# Substitutions in a minibinder against a PAS domain-containing protein

The target is a PAS domain-containing protein from Nitrobacteraceae, and the binder is a helical minibinder of 66 residues. The site poses a mixed chemical problem. Its strands show phenylalanine and leucine side chains beside serine, glutamine and aspartate, while the neighbouring loops carry several arginines. A binder must cover the greasy patches without stranding the polar and charged groups between them. Every structure and every outcome below is a model's computed prediction of binding; nothing here has been measured.

Target sequence: MGSEPKPKAPSKAKRRRKPPEEFVDYIIWIESWDWSYSLSLNTDRRAVDPYHEFRHLQISGRLLHPKGLKTDRVEITLLPSYDLLPSAGKKRQPRCVGSLDVHDDRIAGLVSIPMDALPPILQMLMKGHFRIVEMRGARFRYHQALCNSFRLEMKLDKDDLPVGVELPR

Starting binder sequence: NDYTKEELIEKIAEILKDYQDEDIVKETAAGMGEARLIQLLQMVEEDEENYQTVASYLLPVYKKAQ

Predicted structure:
């Protein structure tokens, strides 16, 4: 009457690696986009920059997947960044390319893109060629998620869609 | 993430202290989720050239982008 060997047990809880998280594909149908540019004098005399400059590229759309959130309205800001260049001086491994926050009336996304990607993305949006945003990341916890992937697509194959997702006309 | 939300906000405000009013940074960041703050901290820790962009993003006038 021996005891059976236990299945391989997880390591001690405190030092256990985070359980495997199922990554989620956030599929967003692009409905519109907006571009604005602002330049103003910085009124804070203590600041080292005499100007405020902000490039605001925003994509608006409808979340096709996952279902069951408070809203399906999505607004994604594309923030230009210099931090994507290869550099021996990086302090730590990047954790994300973007994030999503769920509010009562919209899902607010922020994605970092290289500064030199902005003009071609604008051109494709102006021509109406991009129809889909795909972001991949964690499942929402406390109304927020980190994302490790951002894609702009003209279309997706049906085989690449999560079960039950249909693209609008 | 090893930092609390309050710790993330304090780190961002300290890094950006010469680019944006500390009180403005803290008030705006308090309305954000922890994931967003992790992203913003990453941006400013990786490259000083991102300081102006993040400091501007944190202005209340850009709430629609937040």
């Amino acid at each position: 009457m021996g005891s059976e060997p236990k299945p391989k047990a997880p390591s001690k809880a405190k030092r256990r690696r985070k359980p495997p998280e199922e990554f989620v594909d956030y599929i967003i149908w692009i409905e519109s986009w907006d571009w604005s540019y602002s330049l103003s004098l910085n009124t804070d005399r203590r600041a080292v920059d005499p100007y405020h400059e902000f490039r605001h590229l925003q994509i608006s759309g409808r979340l096709l997947h996952p279902k069951g959130l408070k809203t399906d309205r999505v607004e994604i800001t594309l923030l230009p960044s210099y931090d994507l260049l290869p550099s021996a001086g990086k302090k730590r491994q990047p954790r994300c390319v973007g994030s999503l926050d769920v509010h009562d009336d919209r899902i607010a996304g922020l994605v970092s893109i290289p500064m030199d990607a902005l003009p071609p993305i604008l051109q494709m949006l102006m021509k109406g060629h991009f129809r889909i945003v795909e972001m991949r990341g964690a499942r929402f916890r406390y109304h927020q998620a980190l994302c490790n992937s951002f894609r702009l697509e003209m279309k997706l194959d049906k085989d690449d869609l999560p079960v039950g997702v249909e693209l609008p006309r | 993430n090893d930092y609390t939300k309050e710790e993330l906000i304090e780190k961002i405000a300290e890094i950006l202290k010469d680019y944006q009013d500390e009180d403005i940074v803290k008030e705006t960041a308090a309305g954000m989720g922890e994931a967003r703050l992790i992203q913003l901290l990453q941006m400013v820790e990786e490259d000083e050239e991102n300081y102006q962009t993040v400091a501007s993003y944190l202005l209340p006038v850009y709430k629609k982008a937040q």

In the starting model, the binder's helix 3 lies over target residues Ser99, Asp101, Leu110 and Gln144, and helix 4 covers Phe54, Leu79 and Tyr82. A loop near the binder's N-terminus reaches Val48. Each variant is compared with the current lead, which at first is the starting design.

1. What does Tyr57Gly, in the middle of helix 4, do to affinity for the target? It is predicted to reduce it greatly, so the current lead stays. Tyr57 packs against the target's Phe54 and Leu110. Glycine has no side chain to cover them, which probably explains the loss, and the model settles on no reliable pose for this variant.

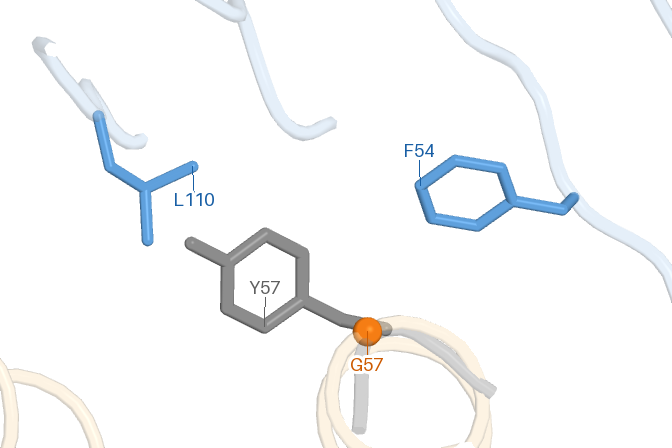
Close-up of Tyr57Gly laid onto the earlier design's pose, with the old side chain in gray, the new one in orange and target residues Phe54 and Leu110 in blue. In every panel, a dashed line is a polar contact in that particular model; the description keeps to bonds found in a majority of the models.

2. What is the binding consequence of Arg36Lys, on helix 3? Strongly reduced binding, by prediction, and the lead is unchanged. Arg36 hydrogen-bonds to the target's Ser99 and to the backbone of Ala108, and it packs on Asp101 and Leu110. Lysine keeps the positive charge, yet the pose becomes unreliable. Charge alone is apparently not enough here.

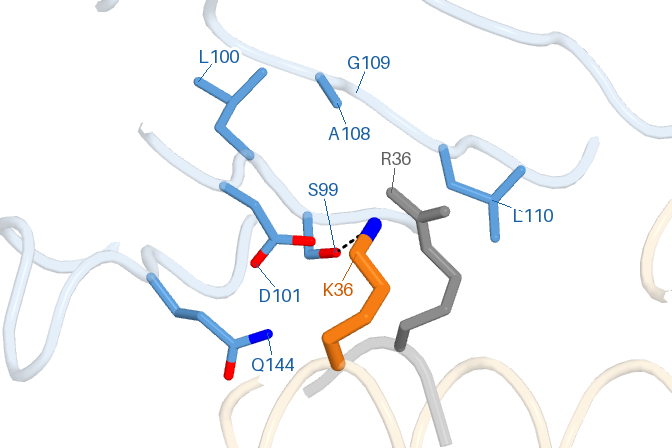
Close-up of Arg36Lys with target residues Ser99, Leu100, Asp101, Ala108, Gly109, Leu110 and Gln144.

3. Suppose we are tempted to drop the variant pairing Arg36Met with Thr53Asp. Would we miss a better binder? No, drop it; binding is predicted to decline sharply. Methionine cannot replace arginine's charge or its hydrogen bonds to the target. On helix 4, Thr53 packs on the target's Leu79, a poor neighbour for a charged aspartate. Either change could be to blame, and with no dependable pose the two cannot be separated.

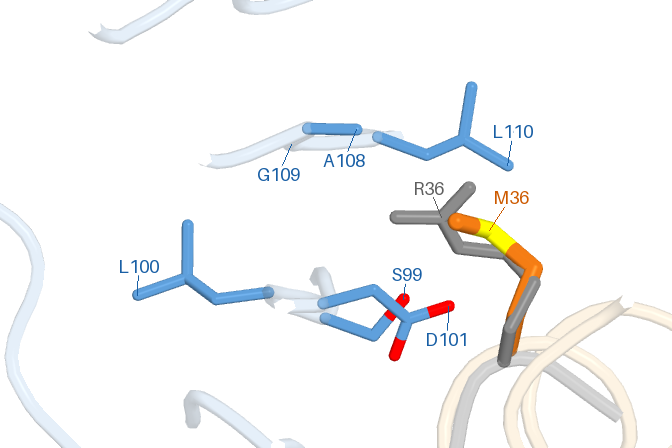
Close-up of Arg36Met laid onto the earlier design's pose, with target residues Ser99, Leu100, Asp101, Ala108, Gly109 and Leu110.

4. Were the binder to carry Asp18Asn, in the loop near its N-terminus, how would it fare against the current lead? Likely better, the model predicts, so Asn18 is carried forward. Before and after, residue 18 makes the same backbone-to-backbone hydrogen bond with the target's Val48. The contacts therefore do not explain the gain. The plain chemical difference is that a negative charge has gone while a polar side chain remains.

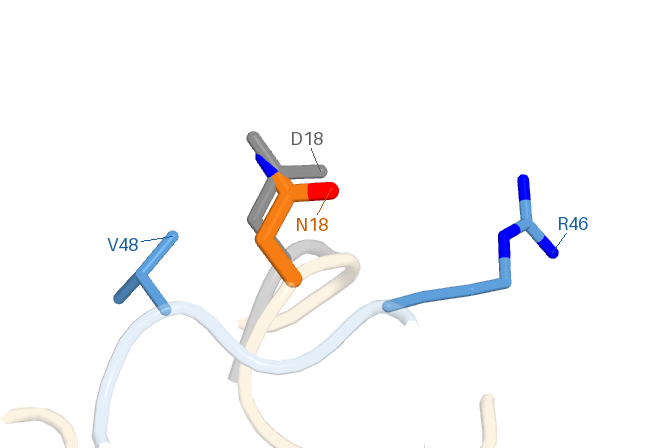
Close-up of Asp18Asn with target residues Arg46 and Val48.

5. What do Tyr19Phe and Glu46Val together do to affinity? They are predicted to reduce it, and the lead with Asn18 stays. Phe19, in the loop, still packs on the target's Val48. On helix 3, Glu46 gives up its salt bridge with the target's Lys90, while Val46 packs on Leu84, Leu85 and Pro86 and its backbone bonds to Ser87. The lost charge pairing may outweigh the new greasy contacts, but the loss cannot be assigned to one substitution.

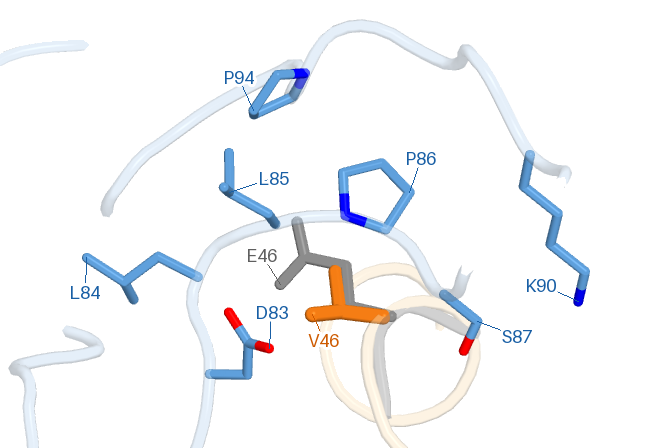
Close-up of Glu46Val with target residues Asp83, Leu84, Leu85, Pro86, Ser87, Lys90 and Pro94.

6. What is the binding consequence of Tyr57Phe? Greatly reduced binding, according to the prediction, so Tyr57 is kept. This substitution removes only a hydroxyl. Phe57 still packs on the target's Phe54, Leu79 and Leu110, and the binder's Gln39 even gains a hydrogen bond to Ser112. The listed contacts do not account for so large a drop; the missing hydroxyl is the obvious suspect.

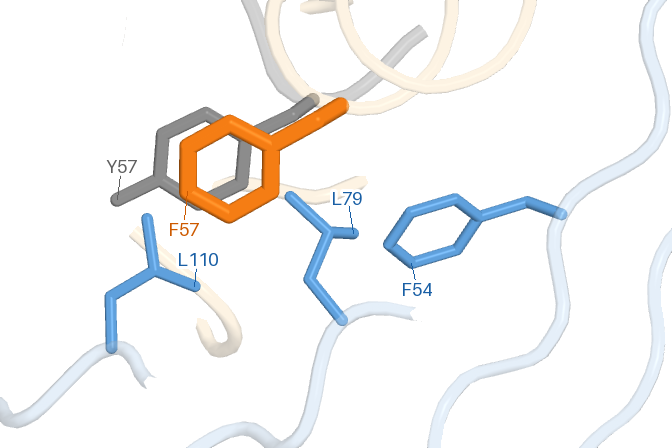
Close-up of Tyr57Phe with target residues Phe54, Leu79 and Leu110.

7. Could we drop Leu40Met, on helix 3, without missing a better binder? Yes, drop it; binding is predicted to decline, and the lead is unchanged. Leu40 only grazes the target's Leu110, and Met40 keeps no steady contact with the target at all. Losing a marginal greasy touch fits the direction of the result, though it is a thin explanation.

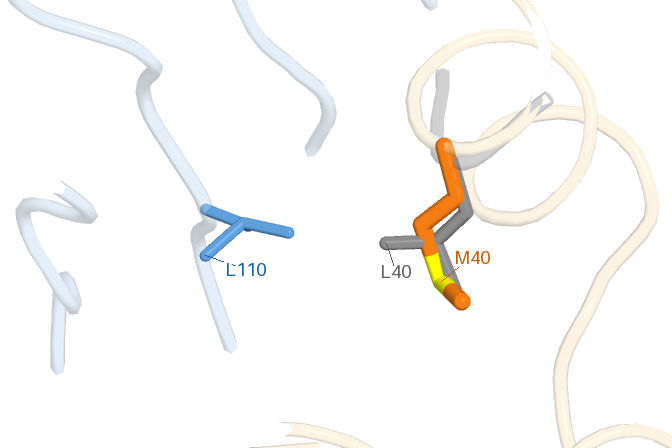
Close-up of Leu40Met with target residue Leu110.

8. Were the binder to carry Tyr19Arg, in the loop, how would it compare with the current lead? Likely far worse, by prediction, so Tyr19 remains. The tyrosine packs on the target's Val48. Arg19 gives that up for a salt bridge with the target's Asp49, and on helix 4 Ala65 loses its packing on Thr77. A new salt bridge is evidently no guarantee of a gain; here the lost aromatic cover probably costs more.

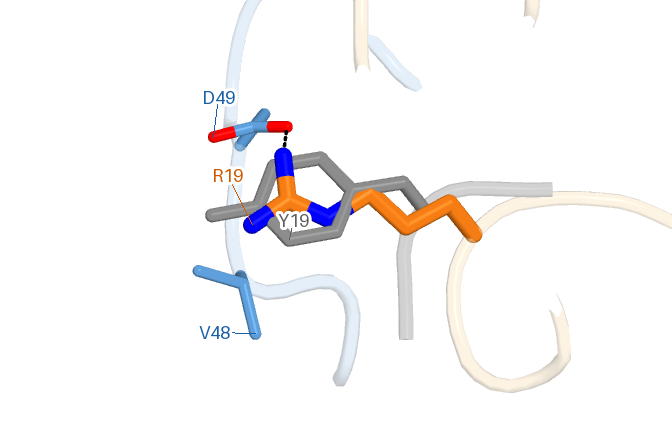
Close-up of Tyr19Arg with target residues Val48 and Asp49.

9. What do Gly33Thr and Lys64Asp together do to affinity? They are predicted to reduce it greatly, and the lead is unchanged. Gly33, in the loop before helix 3, sits close to the target's Asp101 and Gln144, where threonine adds bulk. Lys64, late in helix 4, lies near Gln58, Glu75 and Arg106, and aspartate reverses its charge. Either could do harm, but no trustworthy pose emerges to show which does.

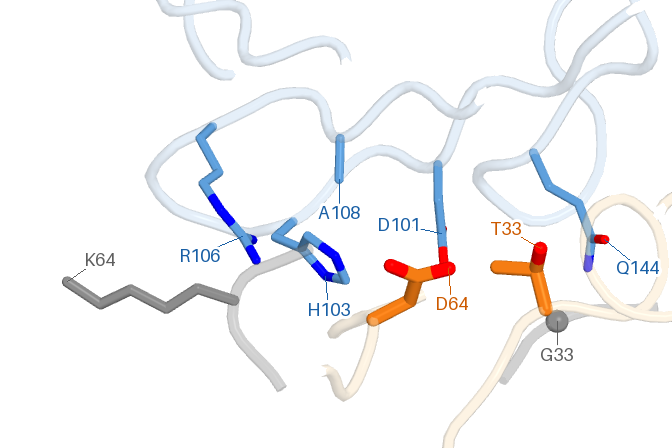
Close-up of Lys64Asp and Gly33Thr laid onto the earlier design's pose, with target residues Asp101, His103, Arg106, Ala108 and Gln144.

10. What is the binding consequence of Tyr57Trp? Much weaker binding is predicted, and Tyr57 stays in the lead. Tryptophan is aromatic like tyrosine but larger, and it too must sit against the target's Phe54, Leu79 and Leu110. The model finds no reliable pose for it. The extra size may simply not fit.

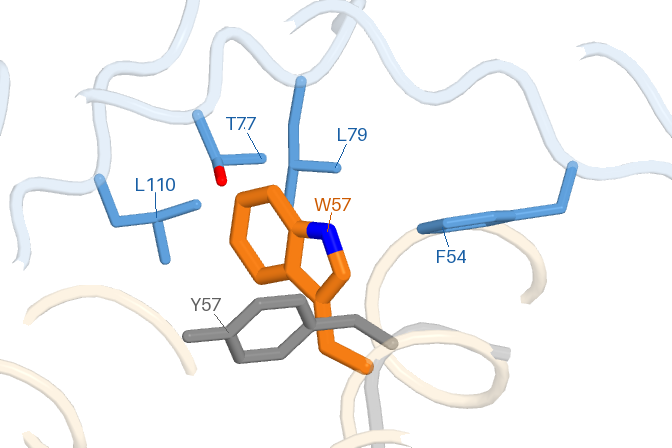
Close-up of Tyr57Trp laid onto the earlier design's pose, with target residues Phe54, Thr77, Leu79 and Leu110.

11. If we dropped the variant combining Asp21Ile with Glu46Gln, would we lose a better binder? No, drop it; binding is predicted to fall sharply. In the loop, Asp21 barely meets the target's Asp44, and Ile21 has no steady partner. Gln46 is neutral, so it cannot keep the salt bridge with the target's Lys90. Elsewhere, Asn18 loses its backbone bond to Val48 and Tyr62 its bond to Ser38. The two substitutions share the blame unresolved, and the lead stands.

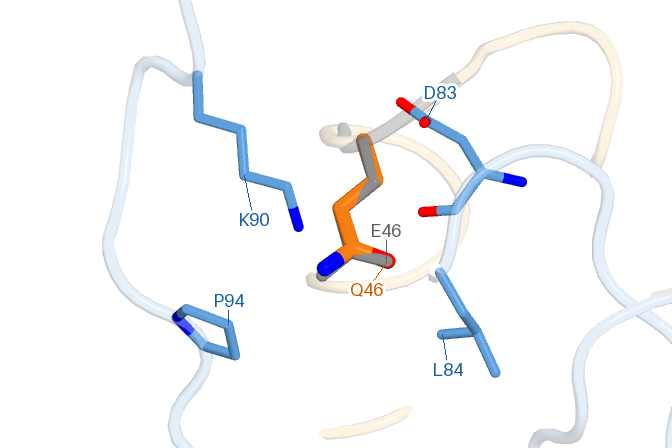
Close-up of Glu46Gln with target residues Asp83, Leu84, Lys90 and Pro94.

12. Were the binder to carry Gln52Leu and Ala65Ser, both on helix 4, how would it fare against the current lead? Likely far worse, the model predicts, so neither is adopted. Gln52's side chain bonds to the backbone of the target's Glu53; Leu52 packs on Asp49 instead. Ala65 packs on His56 and Thr77, while Ser65 holds no steady contact. A greasy side chain set against an acidic one may contribute, but the pair hides each share.

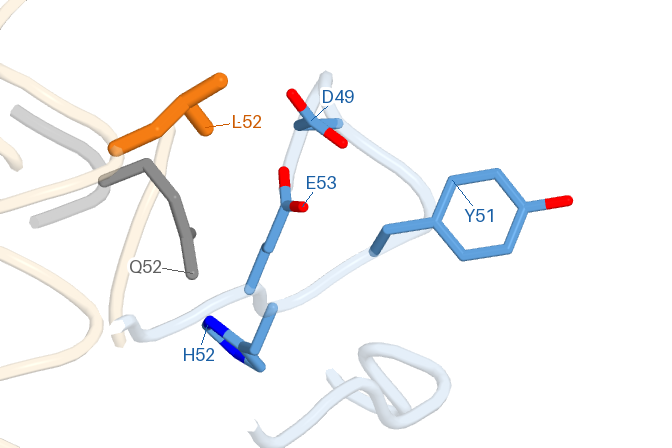
Close-up of Gln52Leu with target residues Asp49, Tyr51, His52 and Glu53.

13. What does Arg36Phe do to affinity? It is predicted to reduce it greatly, so Arg36 remains. Phe36 packs broadly, on the target's Ser99, Asp101, Ala108, Gly109 and Leu110. What it lacks is the arginine's hydrogen bonds to Ser99 and to the backbone of Ala108. More packing does not rescue the variant, probably because an uncharged ring cannot satisfy such polar surroundings.

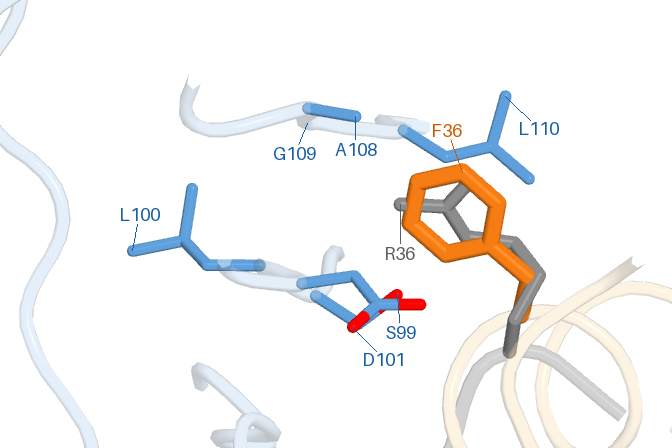
Close-up of Arg36Phe with target residues Ser99, Leu100, Asp101, Ala108, Gly109 and Leu110.

14. What is the binding consequence of Glu34Gln together with Glu46Gln, both on helix 3? Heavily reduced binding, by prediction, and the lead is unchanged. Glu34 bonds to the target's Gln144 through its own backbone, which a new side chain need not disturb. Glu46 pairs its charge with the target's Lys90, and a neutral glutamine cannot. That may matter, but the pose is unreliable and the substitutions arrive together.

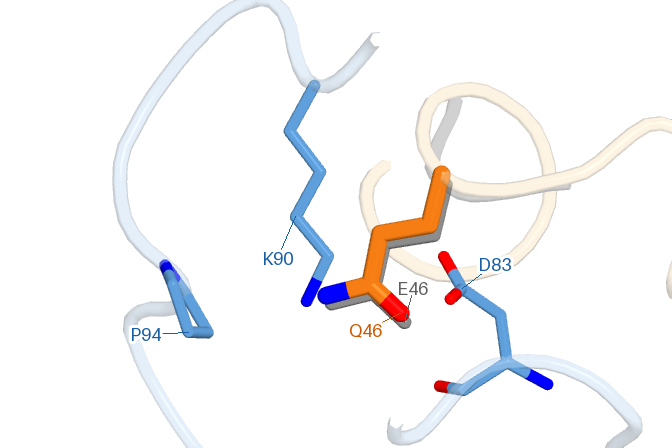
Close-up of Glu46Gln laid onto the earlier design's pose, with target residues Asp83, Lys90 and Pro94.

15. Is Ala35Tyr, on helix 3, safe to drop, or would that cost us a better binder? Drop it; binding is predicted to decline sharply, and Ala35 stays. The alanine packs on the target's Gln144 and Leu146, and its backbone bonds to Gln144. Tyrosine is far bulkier, and the model finds no dependable pose. There is probably no room for it against this strand.

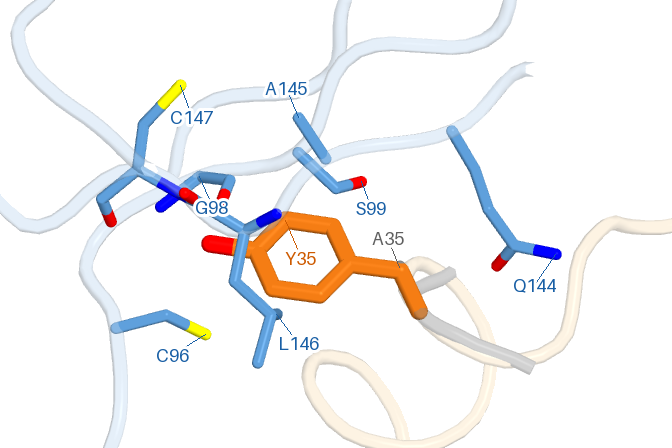
Close-up of Ala35Tyr laid onto the earlier design's pose, with target residues Cys96, Gly98, Ser99, Gln144, Ala145, Leu146 and Cys147.

16. Were the binder to carry Asn18Leu, how would it fare against the current lead? Likely worse, according to the model, so Asn18 is retained. Leu18 packs on the target's Val48 but loses the backbone hydrogen bond that Asn18 makes there. Greasy contact seems a poor exchange for that bond. Ala65, on helix 4, also loses its packing on Thr77.

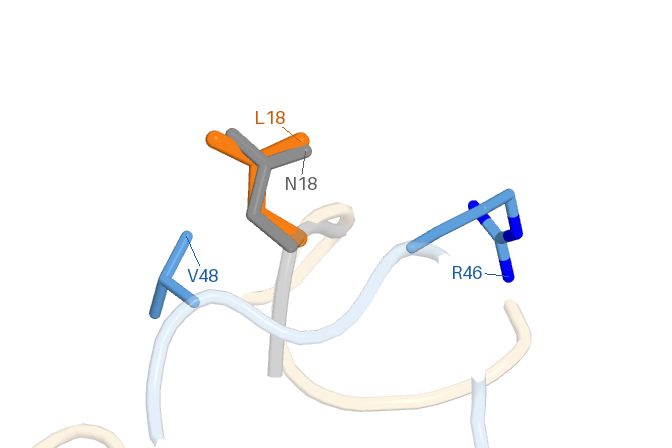
Close-up of Asn18Leu with target residues Arg46 and Val48.

17. What do Asn18Phe and Gln52Trp together do to affinity? They are predicted to reduce it greatly, and the lead is unchanged. Both replace a polar side chain with a large aromatic one. Asn18 had its backbone bond to the target's Val48, and Gln52 its side-chain bond to the backbone of Glu53. Added bulk may be the trouble, but without a credible pose neither substitution can be singled out.

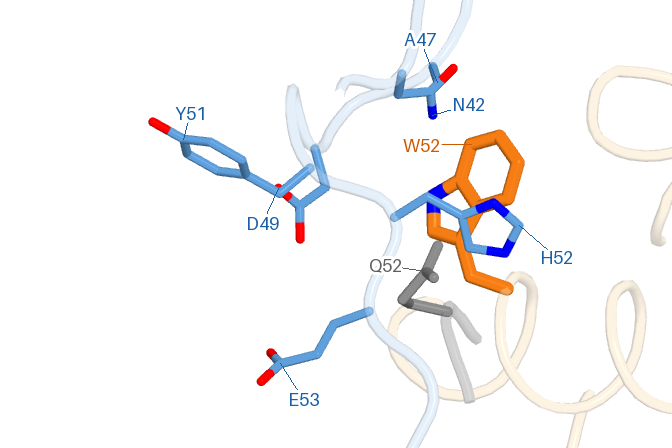
Close-up of Gln52Trp with target residues Asn42, Ala47, Asp49, Tyr51, His52 and Glu53.

18. What is the binding consequence of Glu49Arg together with Pro60Leu, both on helix 4? Enhanced binding, the model predicts, so both are carried forward. Arg49 packs on the target's Tyr82, just as Glu49 did. Leu60 packs on His56, where Pro60 had no steady partner; that new contact may help. Some contacts at Val48 disappear, including those of Asn18 and Tyr19, so the gain comes despite losses, and its split between the two substitutions is unknown.

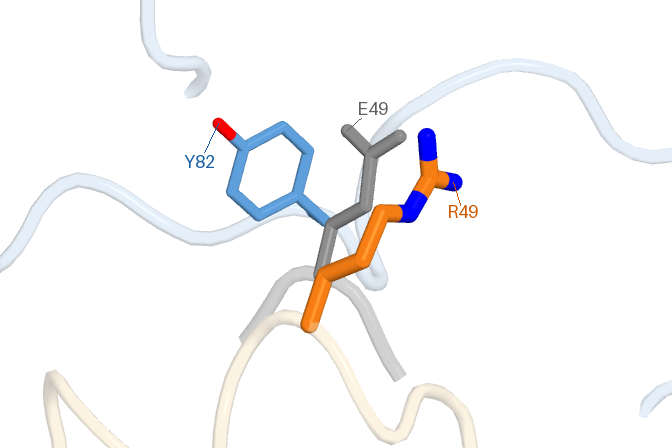
Close-up of Glu49Arg with target residue Tyr82.

19. Tempted to drop the variant with Met32Phe and Gln39Asn: would that mean missing a better binder? Yes, keep it; it is predicted to bind better, and it becomes the current lead. Phe32, in the loop before helix 3, packs on the target's His103, where Met32 only brushed Asp101. Asn39, on helix 3, is shorter than glutamine but still bonds to Ser99 and the backbone of Leu110. The added aromatic contact may help, though neither substitution is tested alone. Arg36 loses its hydrogen bonds to Ser99 and Ala108 in this model.

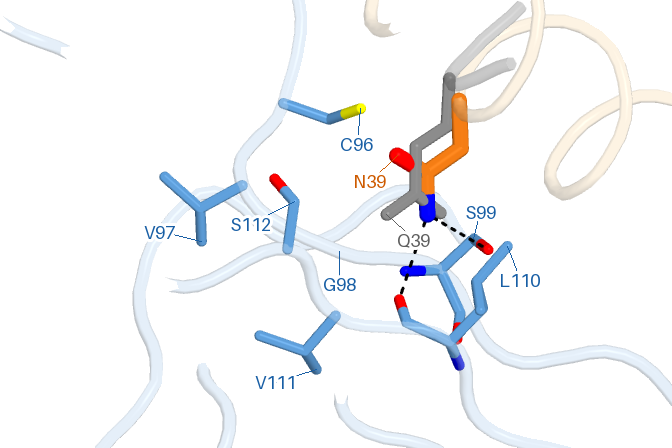
Close-up of Gln39Asn with target residues Cys96, Val97, Gly98, Ser99, Leu110, Val111 and Ser112.

The last lead is also the overall best, predicted to be far better than the start. It carries Asp18Asn, Met32Phe, Gln39Asn, Glu49Arg and Pro60Leu.

Final binder sequence: NDYTKEELIEKIAEILKNYQDEDIVKETAAGFGEARLINLLQMVEEDERNYQTVASYLLLVYKKAQ

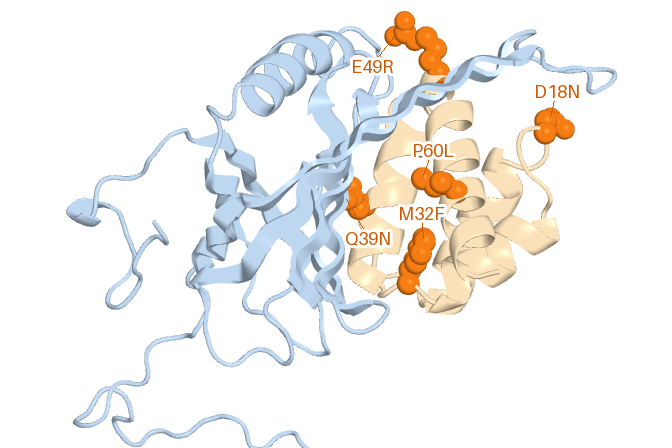
The whole final complex, with the target in pale blue, the binder in pale orange and the side chains that differ from the start as orange spheres.

What, then, does this target want from a binder? The predictions favor a tyrosine at binder position 57, against the target's Phe54, Leu79 and Leu110. Glycine, phenylalanine and tryptophan each fail there alone, so neither aromaticity nor size is sufficient. They also favor arginine at position 36, where lysine and phenylalanine fail alone and methionine fails in company. In the final model, Arg36 forms a salt bridge with the target's Asp101, so its exact contacts shift while its charge stays useful.

Position 35 calls for a small side chain, since tyrosine there is predicted to be very costly. At position 18, polar, uncharged asparagine is favored over both aspartate and leucine. Position 19 favors tyrosine over arginine, while phenylalanine has been tried only beside another change. Leucine is preferred to methionine at position 40.

Other lessons are looser. Keeping Glu46 opposite the target's Lys90 looks prudent, but every substitution there came with a partner. The same doubt covers Gln52, and the gains from Phe32 with Asn39 and from Arg49 with Leu60. What the predictions advise against is trading polar groups for greasy bulk at positions 18 and 36, or assuming that a new contact, even a salt bridge, must improve binding.